# A Minibinder on the Sheet of Holo-[Acyl-Carrier-Protein] Synthase

The binder covered a surface of *Campylobacter lari* holo-[acyl-carrier-protein] synthase built mainly from β-strands, where a patch of hydrophobic side chains lay among polar and charged ones. The 71-residue minibinder laid its second helix across these strands and set its fourth strand beside the target's N-terminal strand. All structures and binding effects described here were computed, and none is an experimental observation.

Target sequence: MIGCDIVACSRIESIYNRHNTLFLDKFLSKQEQAYIKNTNTIAGFWAIKEAASKALGVGISKECSFFDIIIFKDNKNAPHIKFSTKVMKEFDIKSASVSVAHDGGFAIAVVAIEKN

Starting binder sequence: MERIVKVNTFKELLEALEEALREKGGDGKRIVKRFEEEVNKVSRVKPGEILLFVKEDGFIVKRENVEVLKR

Modelled complex:
Amino acid sequence: MIGCDIVACSRIESIYNRHNTLFLDKFLSKQEQAYIKNTNTIAGFWAIKEAASKALGVGISKECSFFDIIIFKDNKNAPHIKFSTKVMKEFDIKSASVSVAHDGGFAIAVVAIEKN
Amino acid sequence: MERIVKVNTFKELLEALEEALREKGGDGKRIVKRFEEEVNKVSRVKPGEILLFVKEDGFIVKRENVEVLKR
Repeated sequence: MIGCDIVACSRIESIYNRHNTLFLDKFLSKQEQAYIKNTNTIAGFWAIKEAASKALGVGISKECSFFDIIIFKDNKNAPHIKFSTKVMKEFDIKSASVSVAHDGGFAIAVVAIEKN
Repeated sequence: MERIVKVNTFKELLEALEEALREKGGDGKRIVKRFEEEVNKVSRVKPGEILLFVKEDGFIVKRENVEVLKR
């Protein structure tokens, strides 16, 4: 299953400039916030979490919150995702792959999920 | 306006996505080329039905018959 999200970076920048950490706290843990270098990072993380929830077929919901989707980076600074234990079991998730890019003023995220 | 576009090939998906991106005022060709590159990093999309959901705040692509690429 694939989910994708393409979001205008300027939209995310506008929300962040108005609400700052109140916006970040709505969808990112403190550990995830530590990765932020600029508002493009924020737009990328938003797109990743939206894409992951859409790949599960439910969107951001009671079944899958922003905090059930966990972004981390490896030693090469490449993004990865994992899910809460609840979501892993409920959706029978075997593996997930993510890619993210910024181009043309947009953040582009693709999440592919393999089920058992 | 939100809508659902049904296509049968990845090429048709890219064409539909490009048009939808132009409607939103973006550089459709550039963004679609980059989207294709990012999809190919994580999956291979096989021939068959693909649904493109055009949303106010973005796009959803649904395709069940996808090979997930692993490392």

Each variant carried one change to the binder and was ranked against the incumbent, the best design up to that point.

## 1. Val42→Ser

With Val42→Ser, the binder was expected to bind far less tightly. Val42, on the second helix, had rested against the target's Ser97, Val98, Ser99, Val110 and Ala112. The variant could not be placed on the target with confidence, so its contacts were unknown. A small, polar serine was probably a poor substitute for valine on this partly hydrophobic patch.

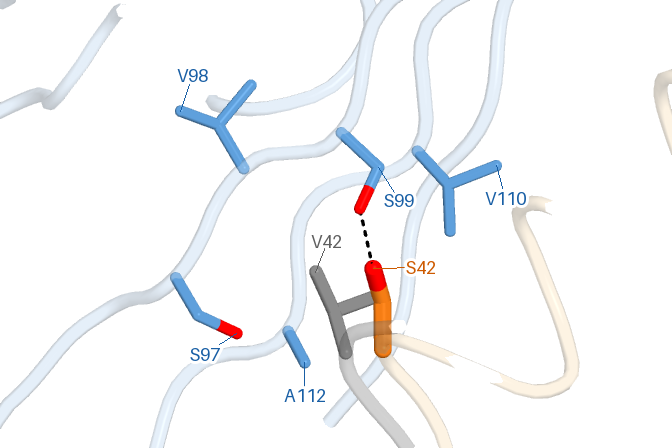
Val42→Ser, with the old side chain in gray, the new one in orange, and the target's Ser97, Val98, Ser99, Val110 and Ala112 in blue. Throughout, dashed lines are the polar contacts of just the one model drawn; some don't hold up in repeat predictions, and the text doesn't count them.

## 2. Lys11→Glu

In the modelled complex, Lys11→Glu was roughly affinity-neutral. Neither residue made a lasting contact with the target from this site on the first helix, which probably explained why reversing the charge mattered so little. Lys11 was retained.

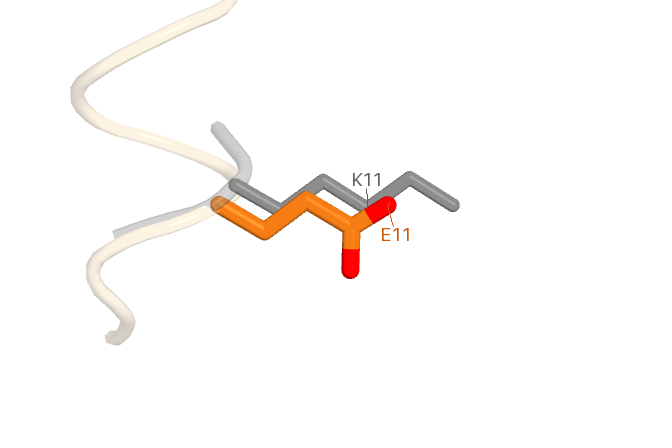
Lys11→Glu, with no target residue near enough to be drawn.

## 3. Asp57→Tyr

Applied to this binder, Asp57→Tyr was predicted to be detrimental to binding. Asp57, in the loop before the fourth strand, had formed a salt bridge with the target's Arg11. No reliable binding arrangement emerged for the tyrosine variant, and either the lost charge or the added bulk could have been responsible. The starting design remained the incumbent.

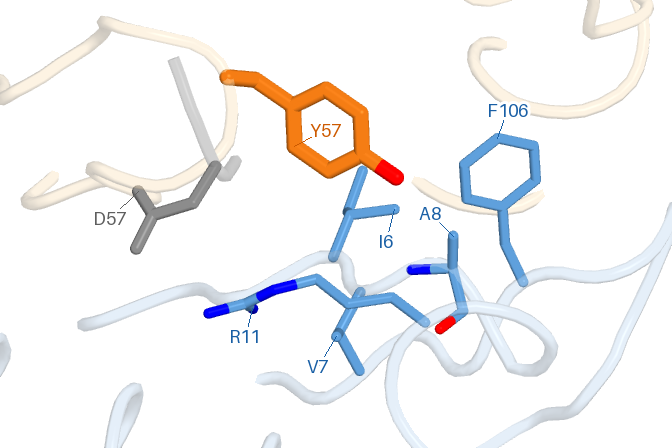
Asp57→Tyr beside the target's Ile6, Val7, Ala8, Arg11 and Phe106.

## 4. Ile60→Ser

Relative to the incumbent, Ile60→Ser strengthened the predicted association with the target. Ile60, on the fourth strand, had leaned on the target's Lys54. Serine kept that contact and added a hydrogen bond to the target's Asp5, suggesting that a hydroxyl suited these charged neighbours better than a hydrocarbon did.

Packing also shifted elsewhere. The binder's Phe53 met the target's Lys54, for example, and the binder's Phe35 exchanged the target's Val110 for its Ile6. The hydrogen bond therefore may not have been the whole explanation. Ser60 was carried forward.

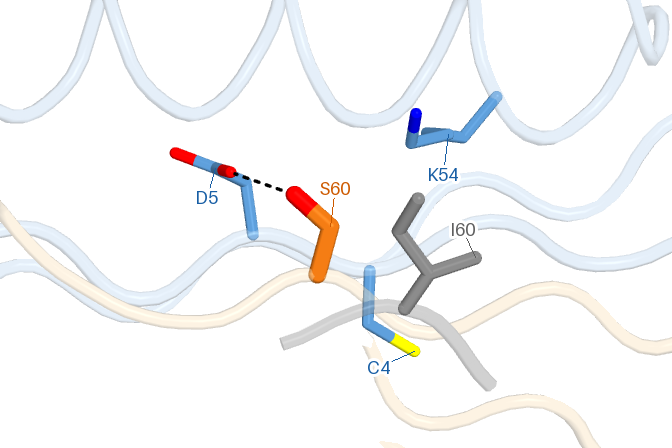
Ile60→Ser with the target's Cys4, Asp5 and Lys54.

## 5. Arg34→Val

With Arg34→Val, much weaker binding was expected. From the second helix, Arg34 had lain against the target's Ala101, Asp103 and Ile108 and formed a salt bridge with that aspartate. The variant's position on the target was uncertain, but valine probably lacked both the reach for this packing and the charge for the pairing. Arg34 stayed.

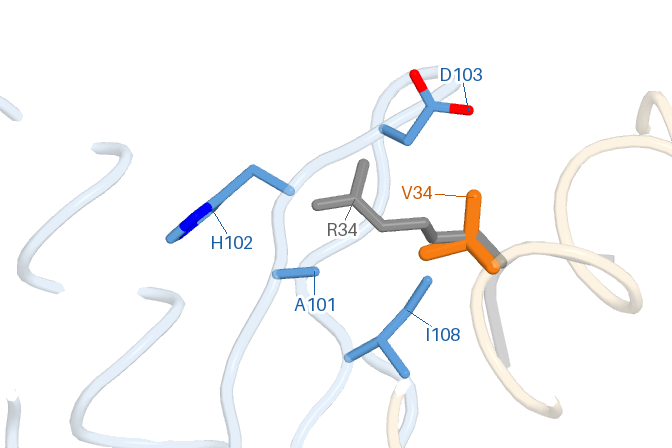
Arg34→Val with the target's Ala101, His102, Asp103 and Ile108.

## 6. Val61→Thr

For the binder in complex with the target, Val61→Thr was computed to reduce affinity. Both residues, on the fourth strand, touched the target's Cys4 and shared a backbone hydrogen bond with it. Threonine has nearly the shape of valine, so the cost may have come from placing a hydroxyl against a largely nonpolar neighbour. Among other shifts, the binder's Glu38 lost its backbone hydrogen bond to the target's Ser99, while the binder's Leu69 gained one to the target's Ser97. The change was not kept.

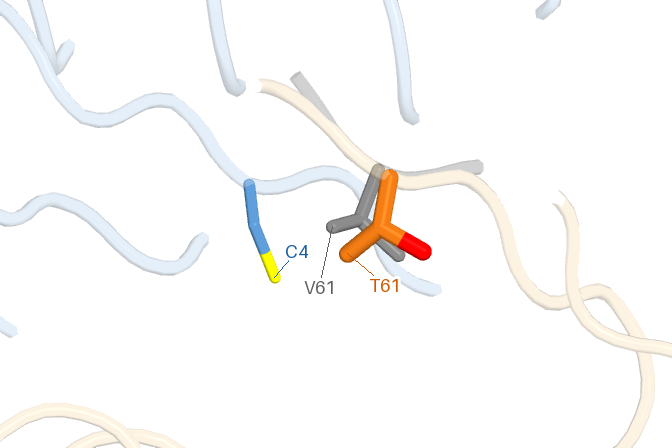
Val61→Thr next to the target's Cys4.

## 7. Phe59→Asp

Phe59→Asp was predicted to be highly detrimental to binding. Phe59, on the fourth strand, had engaged the target's Ile6 through both side-chain packing and a hydrogen bond between backbones. The variant gave no trustworthy model of the complex. A likely reason was that a carboxylate is costly to remove from water and offers little to an isoleucine. The incumbent stood.

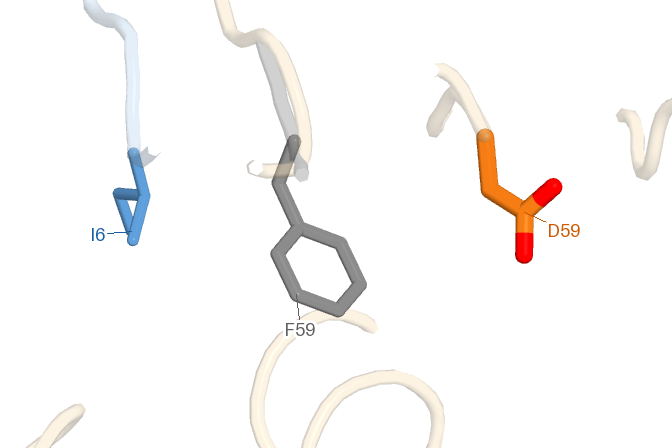
Phe59→Asp near the target's Ile6, with the variant superimposed on the earlier design's pose.

## 8. Lys62→Met

Compared with the incumbent, Lys62→Met strengthened the modelled association. Old and new residues alike touched the target's Gly57 from the fourth strand, so the contacts did not explain the gain. Removing a positive charge near the target's Lys54 may have helped. Met62 joined Ser60 in the incumbent.

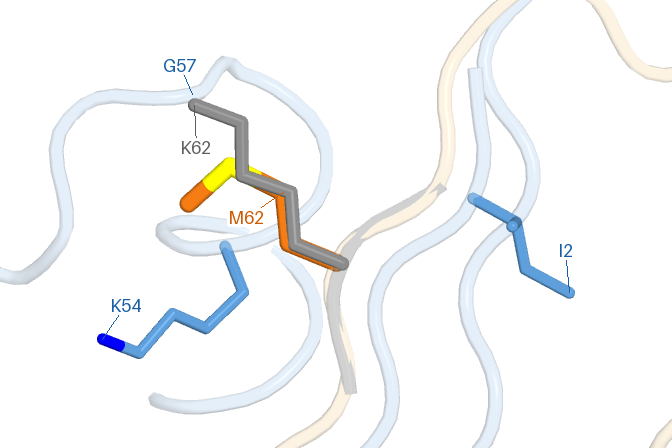
Lys62→Met with the target's Ile2, Lys54 and Gly57.

## 9. Asp57→Asn

With Asp57→Asn, the binder was expected to bind less tightly. Asparagine preserved this loop residue's backbone hydrogen bond with the target's Ala8 and still touched the target's Arg11, but the salt bridge was gone. Since the two side chains are similar in size, the comparison pointed to the negative charge, which tyrosine had also lacked. Asp57 was retained.

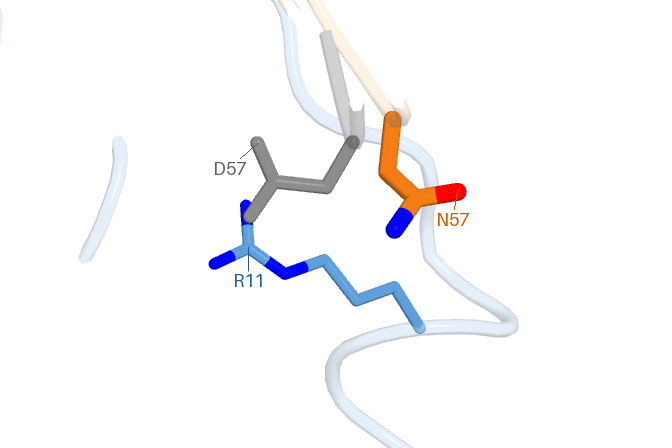
Asp57→Asn beside the target's Arg11.

## 10. Val39→Leu

In the computed complex, Val39→Leu was a strongly affinity-reducing change. Val39, on the second helix, had touched the target's Val110, and leucine reached the target's Ile2 as well. Nearby, the binder's Glu38 exchanged its backbone hydrogen bond to the target's Ser99 for another hydrogen bond to the same residue. These contacts did not account for so large a loss, although the longer side chain may have crowded a closely fitted site. Val39 stayed.

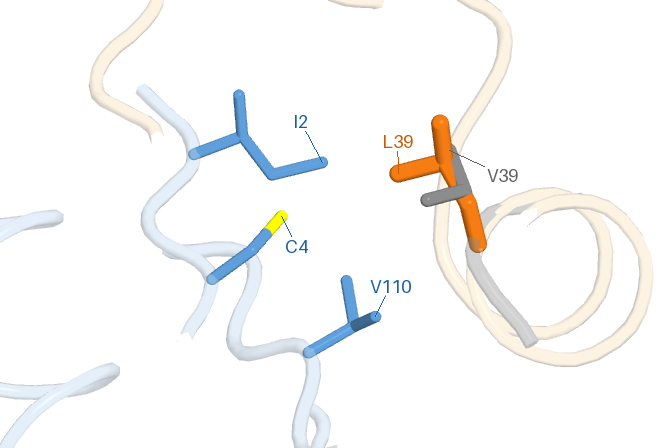
Val39→Leu with the target's Ile2, Cys4 and Val110.

## 11. Arg63→Ser

Applied to this binder, Arg63→Ser was predicted to be highly beneficial. Serine kept the fourth strand's backbone hydrogen bond with the target's Ile2 but gave up arginine's packing against that residue. Elsewhere, the binder's Val42 lost touch with the target's Val98, and the binder's Lys70 came near the like-charged Lys94 of the target.

None of this explained the improvement. One possibility was that a short, neutral side chain let the strands pair without having to accommodate a bulky cation. Ser63 was carried forward with Ser60 and Met62.

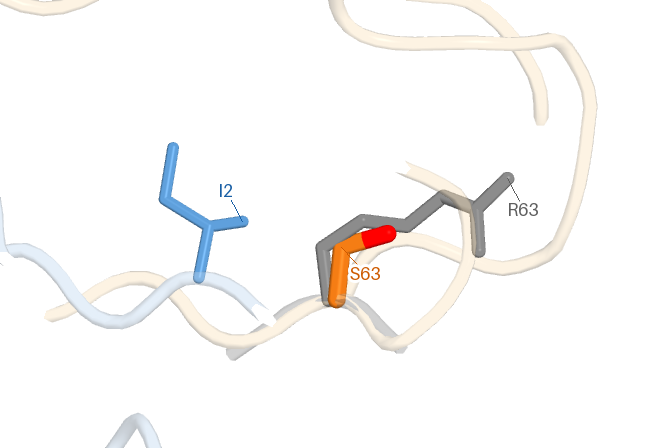
Arg63→Ser next to the target's Ile2.

## 12. Ser43→Ala

Relative to the incumbent, Ser43→Ala left the predicted association about the same. Both residues, on the second strand, only grazed the target's Ile2 and Ala112, so the hydroxyl probably contributed little. The binder's Lys70 no longer sat close to the target's Lys94, without evident benefit. Ser43 was kept.

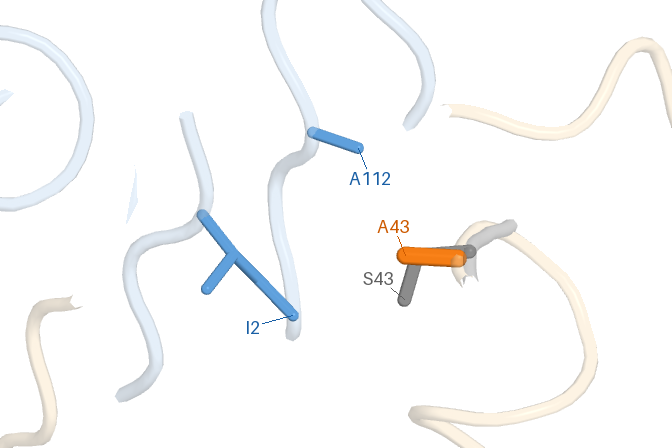
Ser43→Ala with the target's Ile2 and Ala112.

## 13. Gly26→Ile

With Gly26→Ile, the binder was expected to bind about as tightly. The loop glycine had made no persistent contact, whereas isoleucine reached the target's Phe106. However, the binder's Leu21 lost that same ring, its Ile31 left the target's Gly104, and its Asp57 lost the backbone hydrogen bond with the target's Ala8. The gain and losses may have cancelled, and the change was not adopted.

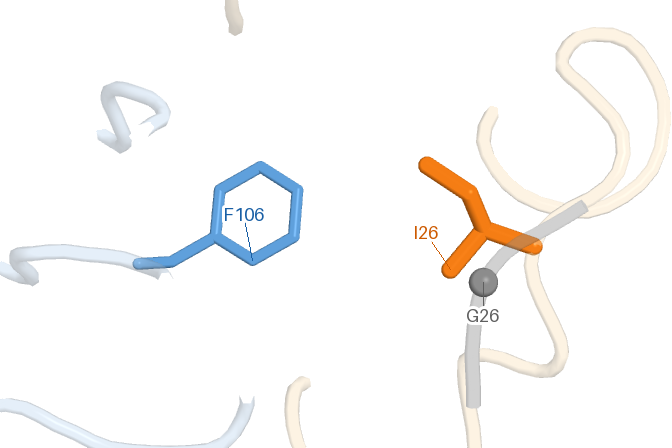
Gly26→Ile beside the target's Phe106.

## 14. Val68→Tyr

For the modelled complex, Val68→Tyr was an affinity-reducing change. Val68, on the fifth strand, had rested on the target's Ala112 and Glu114. Tyrosine kept both contacts, added the target's Ile113, and made hydrogen bonds to the target's backbone at Met1 and Ile113. The richer contacts did not explain the result; perhaps fitting the ring and stripping water from its hydroxyl cost more than they returned. Val68 remained.

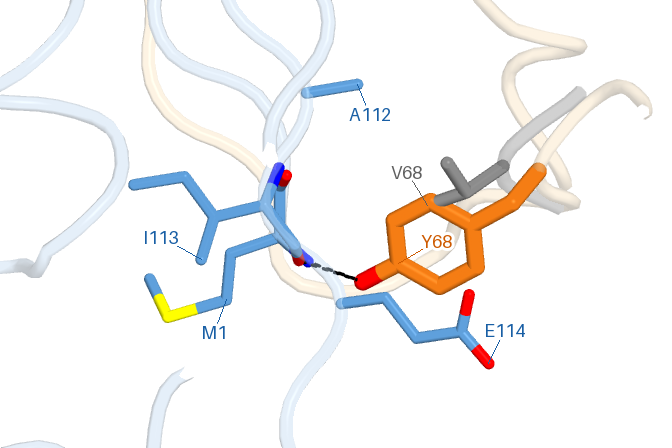
Val68→Tyr with the target's Met1, Ala112, Ile113 and Glu114.

## 15. Met62→Val

Met62→Val was predicted to be roughly neutral for binding. In the incumbent's fourth strand, Met62 touched the target's Lys54 and Gly57, while valine reached only the lysine. Together with the earlier gain on replacing Lys62, this suggested that an uncharged, nonpolar side chain mattered more here than its exact shape. Met62 was retained.

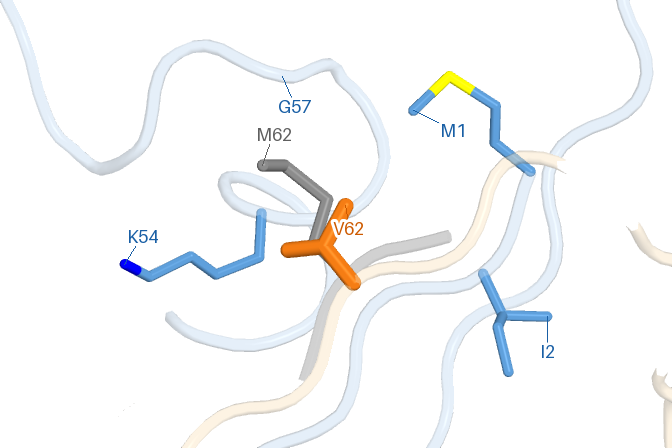
Met62→Val with the target's Met1, Ile2, Lys54 and Gly57.

## 16. Lys55→Asn

Against the incumbent, Lys55→Asn did not appreciably alter the computed association. Lys55, on the third strand, had formed a salt bridge with the target's Asp5, and asparagine found no stable partner on the target. The ion pair may have been worth little more than the interactions with water that it displaced. The incumbent was unchanged.

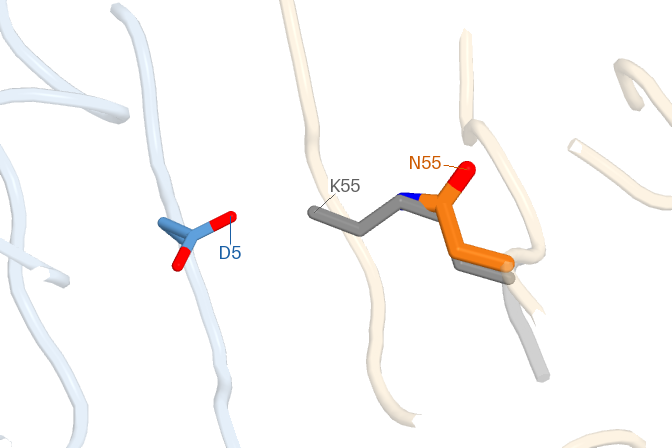
Lys55→Asn near the target's Asp5.

## The best design and the target's preferences

The best design combined Ile60→Ser, Lys62→Met and Arg63→Ser, all on the fourth strand. Its interface was modelled with confidence, and its predicted binding ranked far above that of the start.

Final binder sequence: MERIVKVNTFKELLEALEEALREKGGDGKRIVKRFEEEVNKVSRVKPGEILLFVKEDGFSVMSENVEVLKR

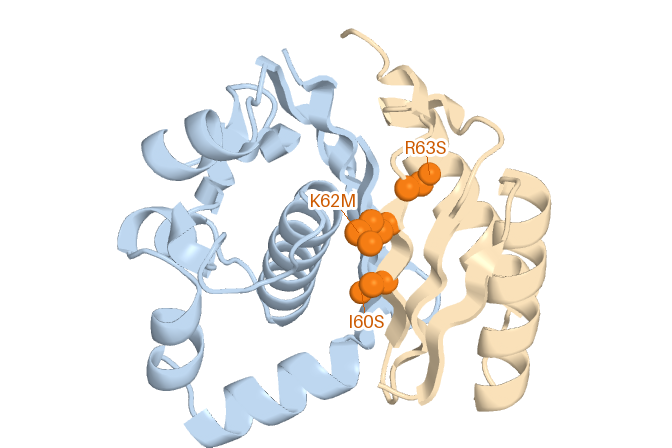
The whole final complex, with the target in pale blue, the binder in pale orange, and the side chains that differ from the start as orange spheres.

The predictions favored a binder that paired its fourth strand with the target's N-terminal strand and covered the adjoining sheet with its second helix. On that helix, they favored compact valines at positions 39 and 42, over the target's Val110, and a long, positive arginine at 34, opposite the target's Asp103. In the binder's loop, they favored a negative charge at 57, facing the target's Arg11, whereas the salt bridge from binder position 55 appeared dispensable.

Along the binder's fourth strand, the preferred residues were a hydrophobic phenylalanine at 59 and valine at 61, a serine at 60 able to bond to the target's Asp5, a nonpolar residue at 62, and a small, neutral one at 63. Binder positions 11, 26 and 43 tolerated the changes tried. The predictions disfavored polar replacements at 42, 59 and 61, loss of the charged residues at 34 and 57, and the original long cations at 62 and 63. They also disfavored extra bulk at 39 and 68, even when it brought new contacts.